Design review of a minibinder against a bacterial PhnB-like domain-containing protein

The target is a PhnB-like domain-containing protein from bacteria: MTVKSRISTCLWFDDDGEAAANFYVSLFPCSRIVSVTRYGDGALMPKGTAMLTRFELDGASLAALNGGPHFKLTEAASLVALCDTQAEIDRLWSALTANGGAPSRCGWLKDRFGLSWQIIPSMLDEAMADPARAARVMSAVMQMSKIDLAAIEHAAKG

The starting binder is: PKTDEELLEEIIKFMKRKGLIRPGPGSFDMLMFRIMNALRNGESLEEFLRRIKEEYGDDDDDDFRRRR

Co-folded model of the target and the binder:
Amino acid sequence: MTVKSRISTCLWFDDDGEAAANFYVSLFPCSRIVSVTRYGDGALMPKGTAMLTRFELDGASLAALNGGPHFKLTEAASLVALCDTQAEIDRLWSALTANGGAPSRCGWLKDRFGLSWQIIPSMLDEAMADPARAARVMSAVMQMSKIDLAAIEHAAKG
Amino acid sequence: PKTDEELLEEIIKFMKRKGLIRPGPGSFDMLMFRIMNALRNGESLEEFLRRIKEEYGDDDDDDFRRRR
Repeated sequence: MTVKSRISTCLWFDDDGEAAANFYVSLFPCSRIVSVTRYGDGALMPKGTAMLTRFELDGASLAALNGGPHFKLTEAASLVALCDTQAEIDRLWSALTANGGAPSRCGWLKDRFGLSWQIIPSMLDEAMADPARAARVMSAVMQMSKIDLAAIEHAAKG
Repeated sequence: PKTDEELLEEIIKFMKRKGLIRPGPGSFDMLMFRIMNALRNGESLEEFLRRIKEEYGDDDDDDFRRRR
């Protein structure tokens, strides 16, 4: 049994946070909707509309708040999905960039709900221990949108 | 002329030596995007390296300071 963290991440959406949360939990194992709190009478949005959707992604606690158009998600915060196979990268990349999402550079993307993601392998930070290897890997990654693991492995070997 | 890889290696070595990057989560991304932002703004890798050396001190500057 694990002790639940008292810290969670709250993400601000205009009005589609429940849809976003359901989408995200569908992408990762050990992920689920925990609860949905809905607006009551006289609130910001129509009664019964989702206000706060709490969910878990691979053990991390998050919430999607439908707070109206006051705040926007930016690249200043992103979720990092560490992927060890090209199949995982391809699957997540395809799903997250679909239907109004947009690829960016170096494994970054923004999904259709405005949330920024990094779909990257776990070894990048480890490459920083050897400056020559880091330089080769960085040169390769700087030329990518979706990460190509074979290209990174080739660059890393020297 | 130095290759991009050679310049990137020099940049990484310099920044590690000066304590401007630390090993750990996000260190690769932080440095990469700092460099990419400079390149987007028209700065070359050589110019970036020159600028950070001026801002944070060159190895030659460290030797000079010991004579004081």

All structures and binding effects described here are inferred by computation, not observed in experiments.

The first step puts threonine in place of the binder's Gly26 and alanine in place of Ser27. Both original residues hydrogen-bond through their backbones to the target's Asp125, where the binder's second helix begins. Predicted affinity is lower. Ala27 keeps its bond, but Thr26 only grazes Asp125, and the binder's Phe28 loses the target's Val141. The turn may need glycine's flexibility, though the two replacements cannot be judged separately. The starting design remains the current lead.

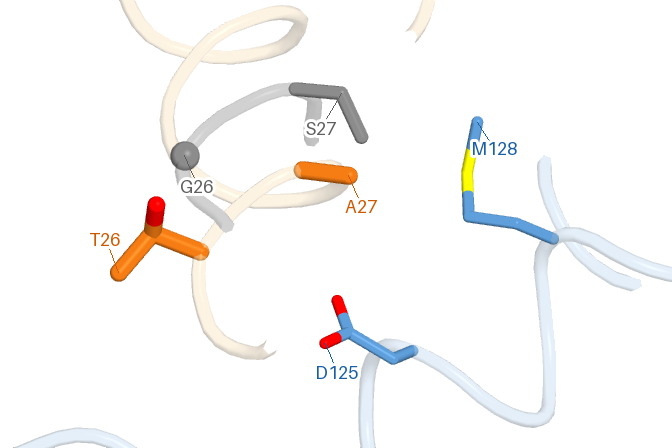
Threonine in place of Gly26 and alanine in place of Ser27 near the target's Asp125 and Met128, with old side chains gray, new ones orange and target residues blue. In every panel, a dashed line is a polar contact in that particular model; the discussion ignores those that don't recur across predictions.

Next come leucine in place of Phe28 and arginine in place of Met32. Phe28 lies against the target's Leu124, Met128, Val137, Met138 and Val141, with a backbone bond to Asp125, while Met32 touches the target's Cys106, Met138, Val141 and Met142. This design is predicted to bind far worse and is set aside. No reliable bound arrangement emerges. Shrinking one side chain and charging another probably both sit badly on so hydrophobic a surface.

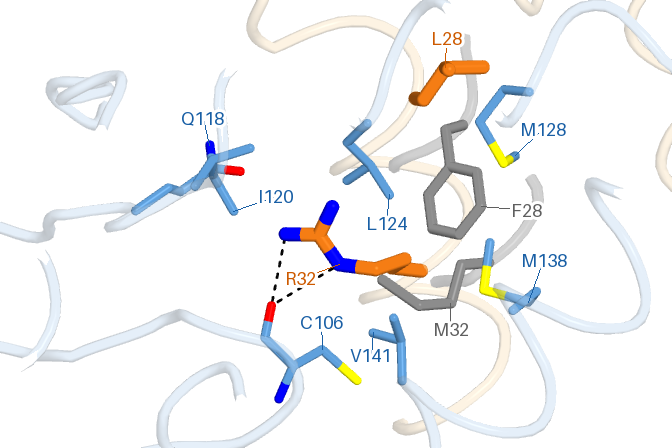
Leucine in place of Phe28 and arginine in place of Met32, with target residues including Leu124, Met128, Met138 and Val141.

The third step tries methionine in place of Phe33, which rests on the target's Trp108. Predicted affinity is essentially unchanged, so phenylalanine stays. Methionine also reaches Trp108, suggesting that a long, flexible nonpolar chain can stand in for the ring.

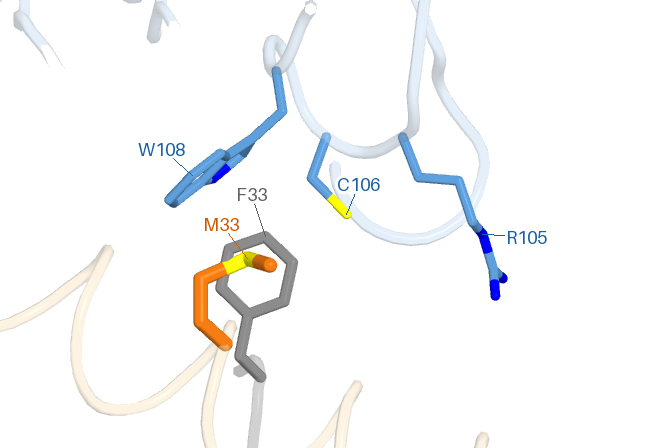
Methionine in place of Phe33, beside the target's Arg105, Cys106 and Trp108.

Glutamate in place of Lys16 is then paired with tyrosine in place of Phe28. Lys16 hydrogen-bonds to the backbone of the target's Met128 and Ala129, and Phe28 occupies the neighboring hydrophobic patch. The pair is computed to be strongly unfavorable and is dropped. Glu16 merely brushes the target's Pro131. Tyr28 touches Met128, Ala134 and Met138 but gives up Leu124, Val137 and Val141, and neither it nor the binder's Ser27 bonds to Asp125. Glutamate cannot donate hydrogen bonds to backbone carbonyls, and tyrosine's hydroxyl may be hard to bury.

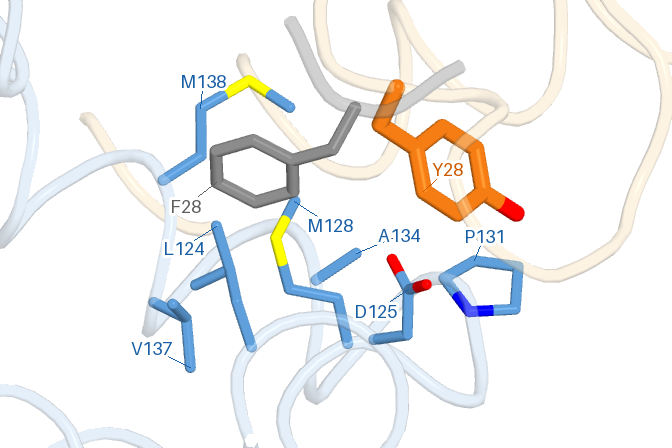
Tyrosine in place of Phe28, with target residues including Leu124, Asp125, Met128, Val137 and Met138.

The fifth step brings valine in place of Pro23, in the binder's loop, and aspartate in place of Arg40, on its second helix. Neither original residue has a consistent contact with the target. Together they are expected to enhance affinity, and this design becomes the current lead. Val23 settles against the target's Met128 and Ala129, and Asp40 forms a salt bridge with the target's Arg105. Added nonpolar packing and a complementary charge are both plausible causes. In this lead, Phe33 also touches the target's Cys106.

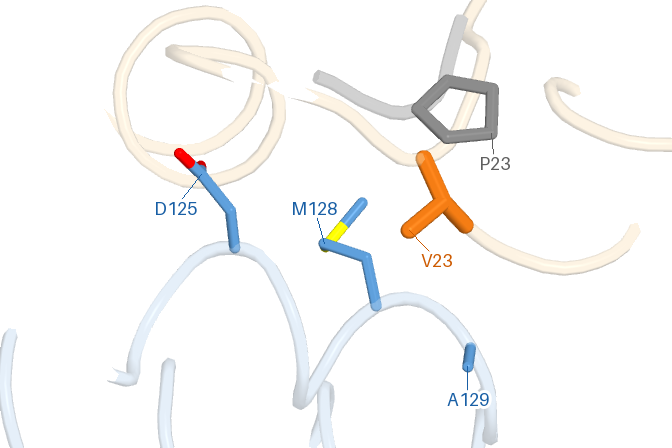
Valine in place of Pro23, near the target's Asp125, Met128 and Ala129.

On that background come asparagine in place of Ile21, a loop residue that skims the target's Met128, and isoleucine in place of Phe33, which covers Cys106 and Trp108. The result is far inferior by the score, and neither is kept. Asn21 remains marginal, Ile33 hardly reaches Trp108, and the binder's Ser27 and Phe28 lose their bonds to Asp125. Short, branched isoleucine may lack the reach of phenylalanine or methionine, although a polar residue at position 21 could also unsettle the loop.

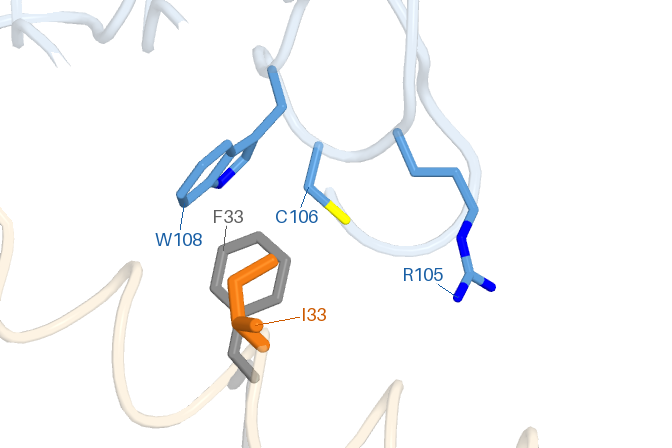
Isoleucine in place of Phe33, beside the target's Arg105, Cys106 and Trp108.

The seventh step takes phenylalanine in place of Ile21 alone, again at the fringe of the target's Met128. The effect is computed to be neutral, and the current lead stands. Phe21 and the binder's Leu31 now both contact Met128, but Lys16 loses its hydrogen bond to that residue's backbone. The gain and the loss may cancel.

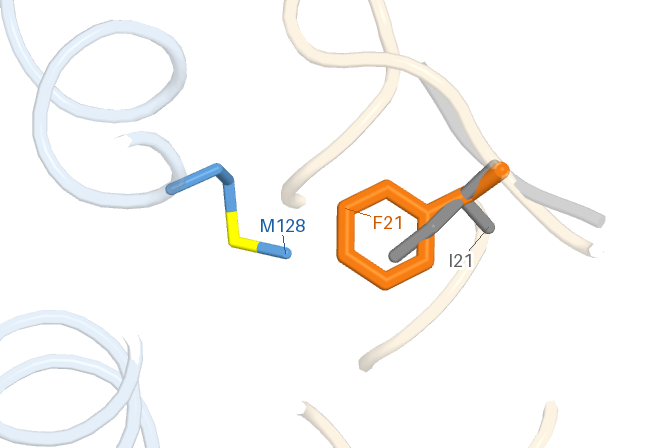
Phenylalanine in place of Ile21, next to the target's Met128.

Valine in place of Glu9 follows, along with tyrosine in place of Met32. Glu9, on the first helix, lies against the target's Pro131 and Ala132, and Met32 sits among Cys106, Met138, Val141 and Met142. The design is predicted to bind worse and is not retained. Val9 touches the target's Ala135 instead. Tyr32 keeps methionine's partners, but the binder's Phe33 and Met36 both lose Cys106, so the rigid ring may be holding its neighbors away.

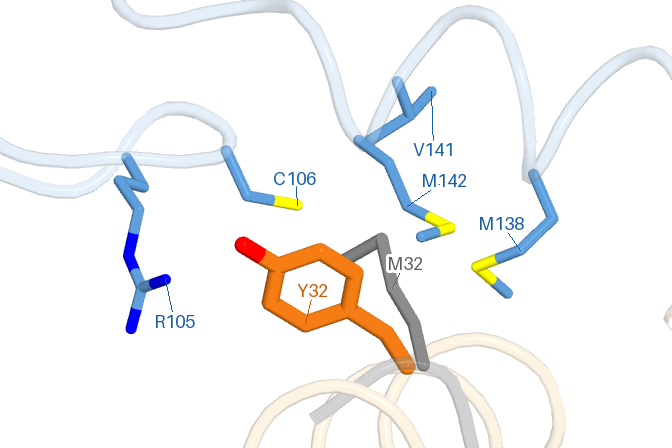
Tyrosine in place of Met32, with the target's Cys106, Met138, Val141 and Met142.

The ninth step revisits methionine in place of Phe33, now in a lead where the ring touches the target's Cys106 as well as Trp108. Again predicted affinity hardly moves, and phenylalanine is retained. Met33 contacts only Trp108, which suggests that reaching the tryptophan matters more here than touching the cysteine.

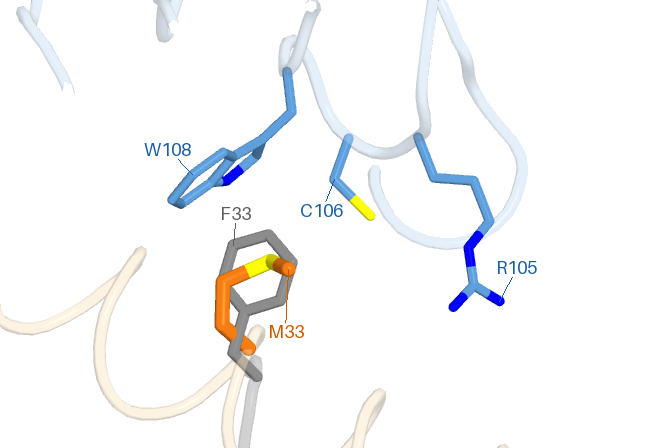
Methionine in place of Phe33 in the current lead, with the target's Arg105, Cys106 and Trp108.

Leucine in place of Glu9 is next combined with tryptophan in place of Leu39. Glu9 meets the target's Pro131 and Ala132, while Leu39 has only a glancing contact with its Met142. The combination is expected to reduce affinity and is left behind. Leu9 keeps the same partners, and Trp39 spreads over the target's Arg105, Cys106 and Met142. However, the binder's Met36 loses Met142, Phe33 loses Cys106, and Lys16 loses its bond to Ala129. The new bulk may displace useful contacts as it adds its own.

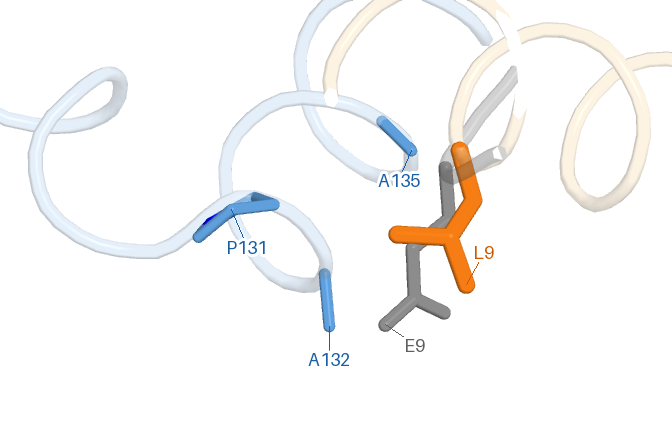
Leucine in place of Glu9, near the target's Pro131, Ala132 and Ala135.

The eleventh step introduces aspartate in place of Leu31, which leans on the target's Met138. Predicted affinity is much lower, so leucine stays. The complex has no dependable modelled arrangement. This single replacement points to position 31 as sensitive, probably because a carboxylate beside methionine gives up water without gaining a polar partner.

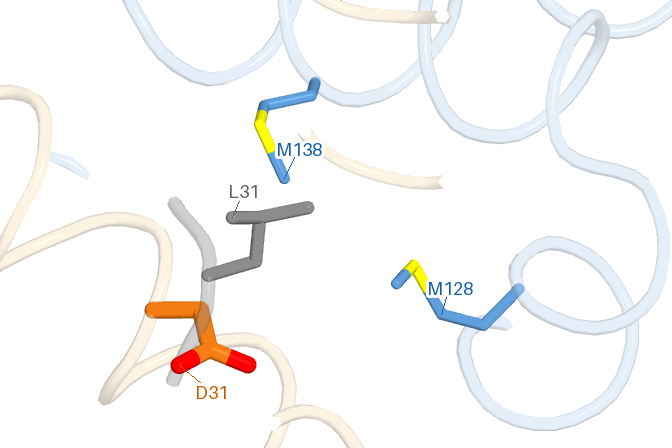
Aspartate in place of Leu31, with the target's Met128 and Met138.

Then come tryptophan in place of Lys16 and phenylalanine in place of Ile35. Lys16 bonds to the target's backbone at Met128 and Ala129, and Ile35 lightly touches its Met138 and Met142. This variant is markedly inferior by the score and is discarded. Trp16 lies on Met128, Ala129 and Pro131 without those hydrogen bonds, and Phe35 rests on Met138. As with glutamate earlier, the loss of lysine's amine may be costly, though the ring at position 35 could also crowd the binder's own packing.

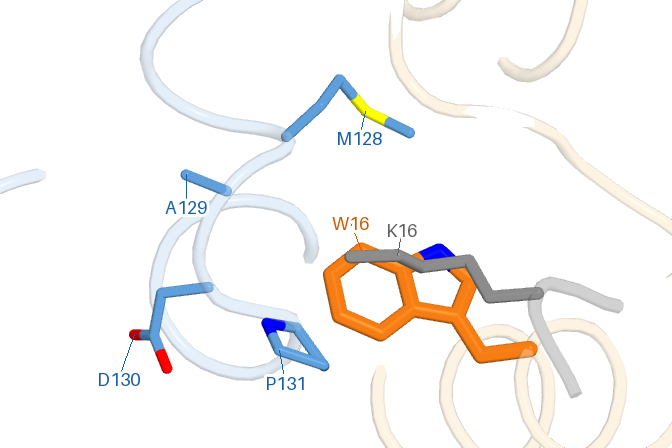
Tryptophan in place of Lys16, with the target's Met128, Ala129, Asp130 and Pro131.

The thirteenth step uses asparagine in place of Met36 and arginine in place of Asp40. Met36 contacts the target's Arg105, Cys106 and Met142, and Asp40 pairs with Arg105. The change is computed to be highly unfavorable, and the current lead holds. Asn36 only grazes methionine's former partners, and Arg40 finds no lasting contact. Lost nonpolar packing and a lost salt bridge likely add together, but their shares are unknown.

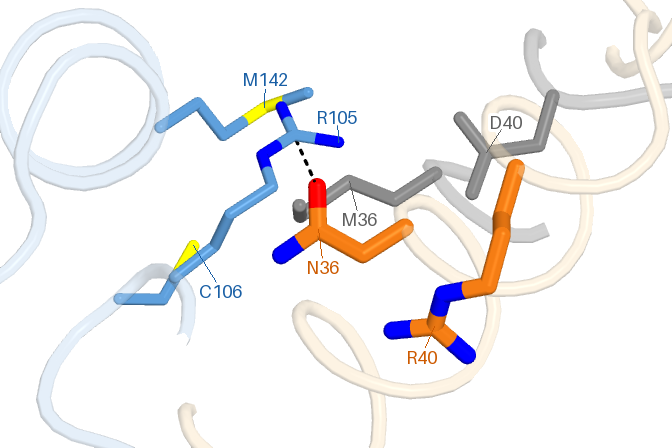
Asparagine in place of Met36 and arginine in place of Asp40, with the target's Arg105, Cys106 and Met142.

Back on the first helix, glutamine in place of Glu9 accompanies leucine in place of Ile12. Glu9 touches the target's Pro131 and Ala132, and Ile12 its Pro131, Ala134 and Ala135. The design is predicted to bind much worse and is not carried forward. Gln9 keeps its contacts, while Leu12 trades Pro131 for Met128, and the binder's Lys16 loses its bond to Met128. Isoleucine's shape may matter, but such modest shifts do not fully explain the drop.

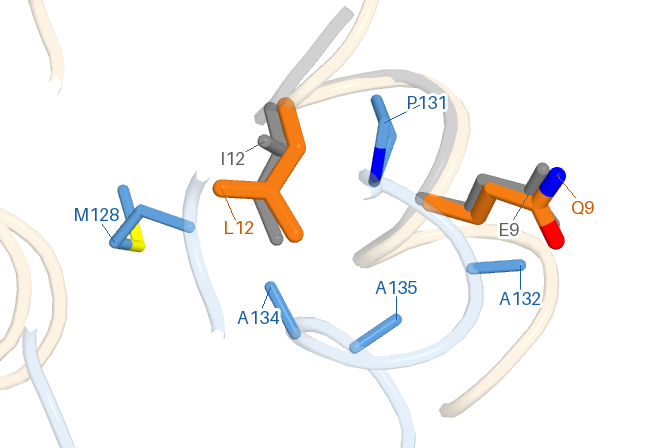
Glutamine in place of Glu9 and leucine in place of Ile12, with the target's Met128, Pro131, Ala132, Ala134 and Ala135.

The fifteenth step combines valine in place of Leu8, which contacts the target's Ala135 and Ser139, with tyrosine in place of Phe28 in the hydrophobic patch. These are expected to reduce affinity sharply, and both are dropped. Val8 exchanges Ser139 for Met138. Tyr28 again loses Leu124, Val137, Val141 and the bond to Asp125, while the binder's Lys16 loses its hydrogen bonds. The same shift alongside different companion replacements suggests that the hydroxyl fits poorly, although tyrosine is never tested alone.

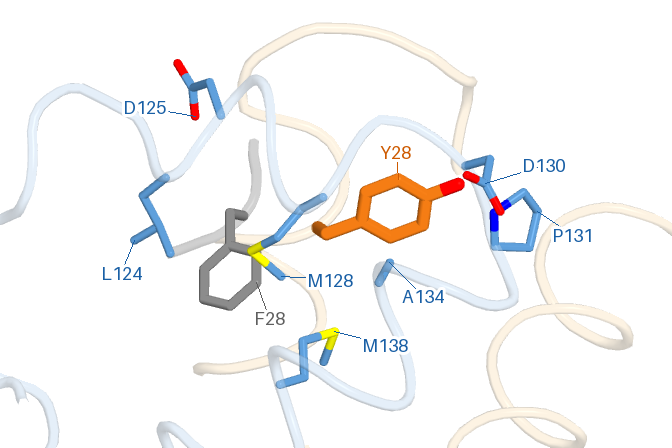
Tyrosine in place of Phe28, with target residues including Leu124, Asp125, Met128, Ala134 and Met138.

The sixteenth step places threonine in place of Asp29, which lies just within reach of the target's Gln118 and Ile120. Predicted affinity is higher, and this becomes the current lead. Thr29 makes only faint contact with the target's Trp108 and Gln118, so the contacts do not explain the gain. Removing an unpaired charge from the interface edge may help.

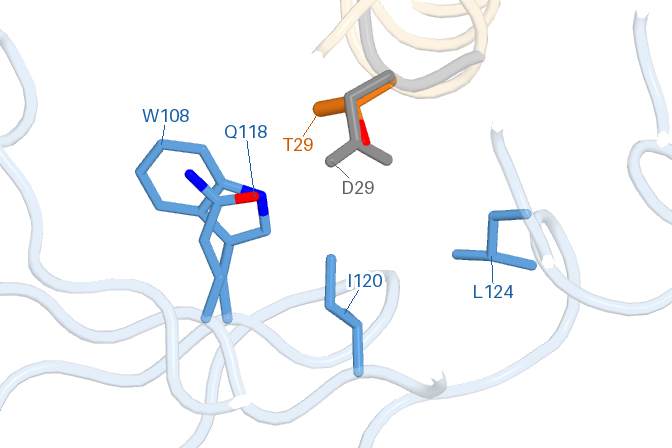
Threonine in place of Asp29, with the target's Trp108, Gln118, Ile120 and Leu124.

The best design overall carries Val23, Thr29 and Asp40. It has a confidently modelled interface and is predicted to bind far better than the start. Its sequence is: PKTDEELLEEIIKFMKRKGLIRVGPGSFTMLMFRIMNALDNGESLEEFLRRIKEEYGDDDDDDFRRRR

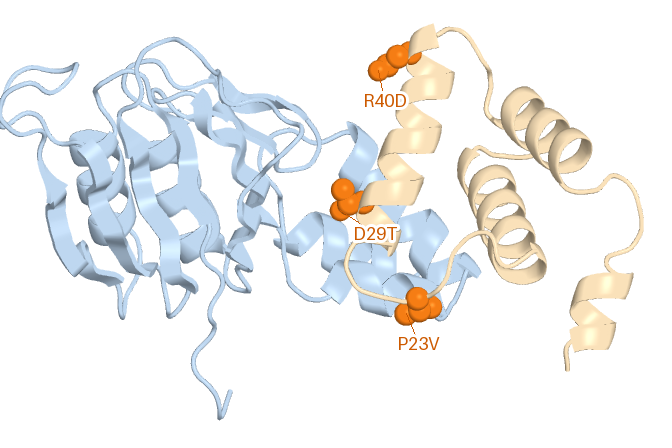
The final complex, with the target pale blue, the binder pale orange and the side chains that differ from the start as orange spheres.

For this target, the predictions favor a nonpolar face on the binder's second helix: phenylalanine at 28, leucine at 31, and methionine at 32 and 36, covering the target's Met128, Val137, Met138, Val141, Met142 and Cys106. Position 33 takes phenylalanine or methionine to reach the target's Trp108. On the first helix, the favored designs keep Leu8, Glu9 and Ile12 against the target's helix from Pro131 to Ser139. Around this core, they keep Lys16 bonded to the target's backbone and the Gly26 and Ser27 turn bonded to its Asp125. The predicted gains lie at the edges, with valine at 23, uncharged threonine at 29, and aspartate at 40 facing the target's Arg105.

The predictions disfavor charged or polar groups in the nonpolar face and bulky rings that disturb existing contacts. Apart from positions 21, 29, 31 and 33, these preferences rest on paired replacements, so the role of each individual residue remains an inference.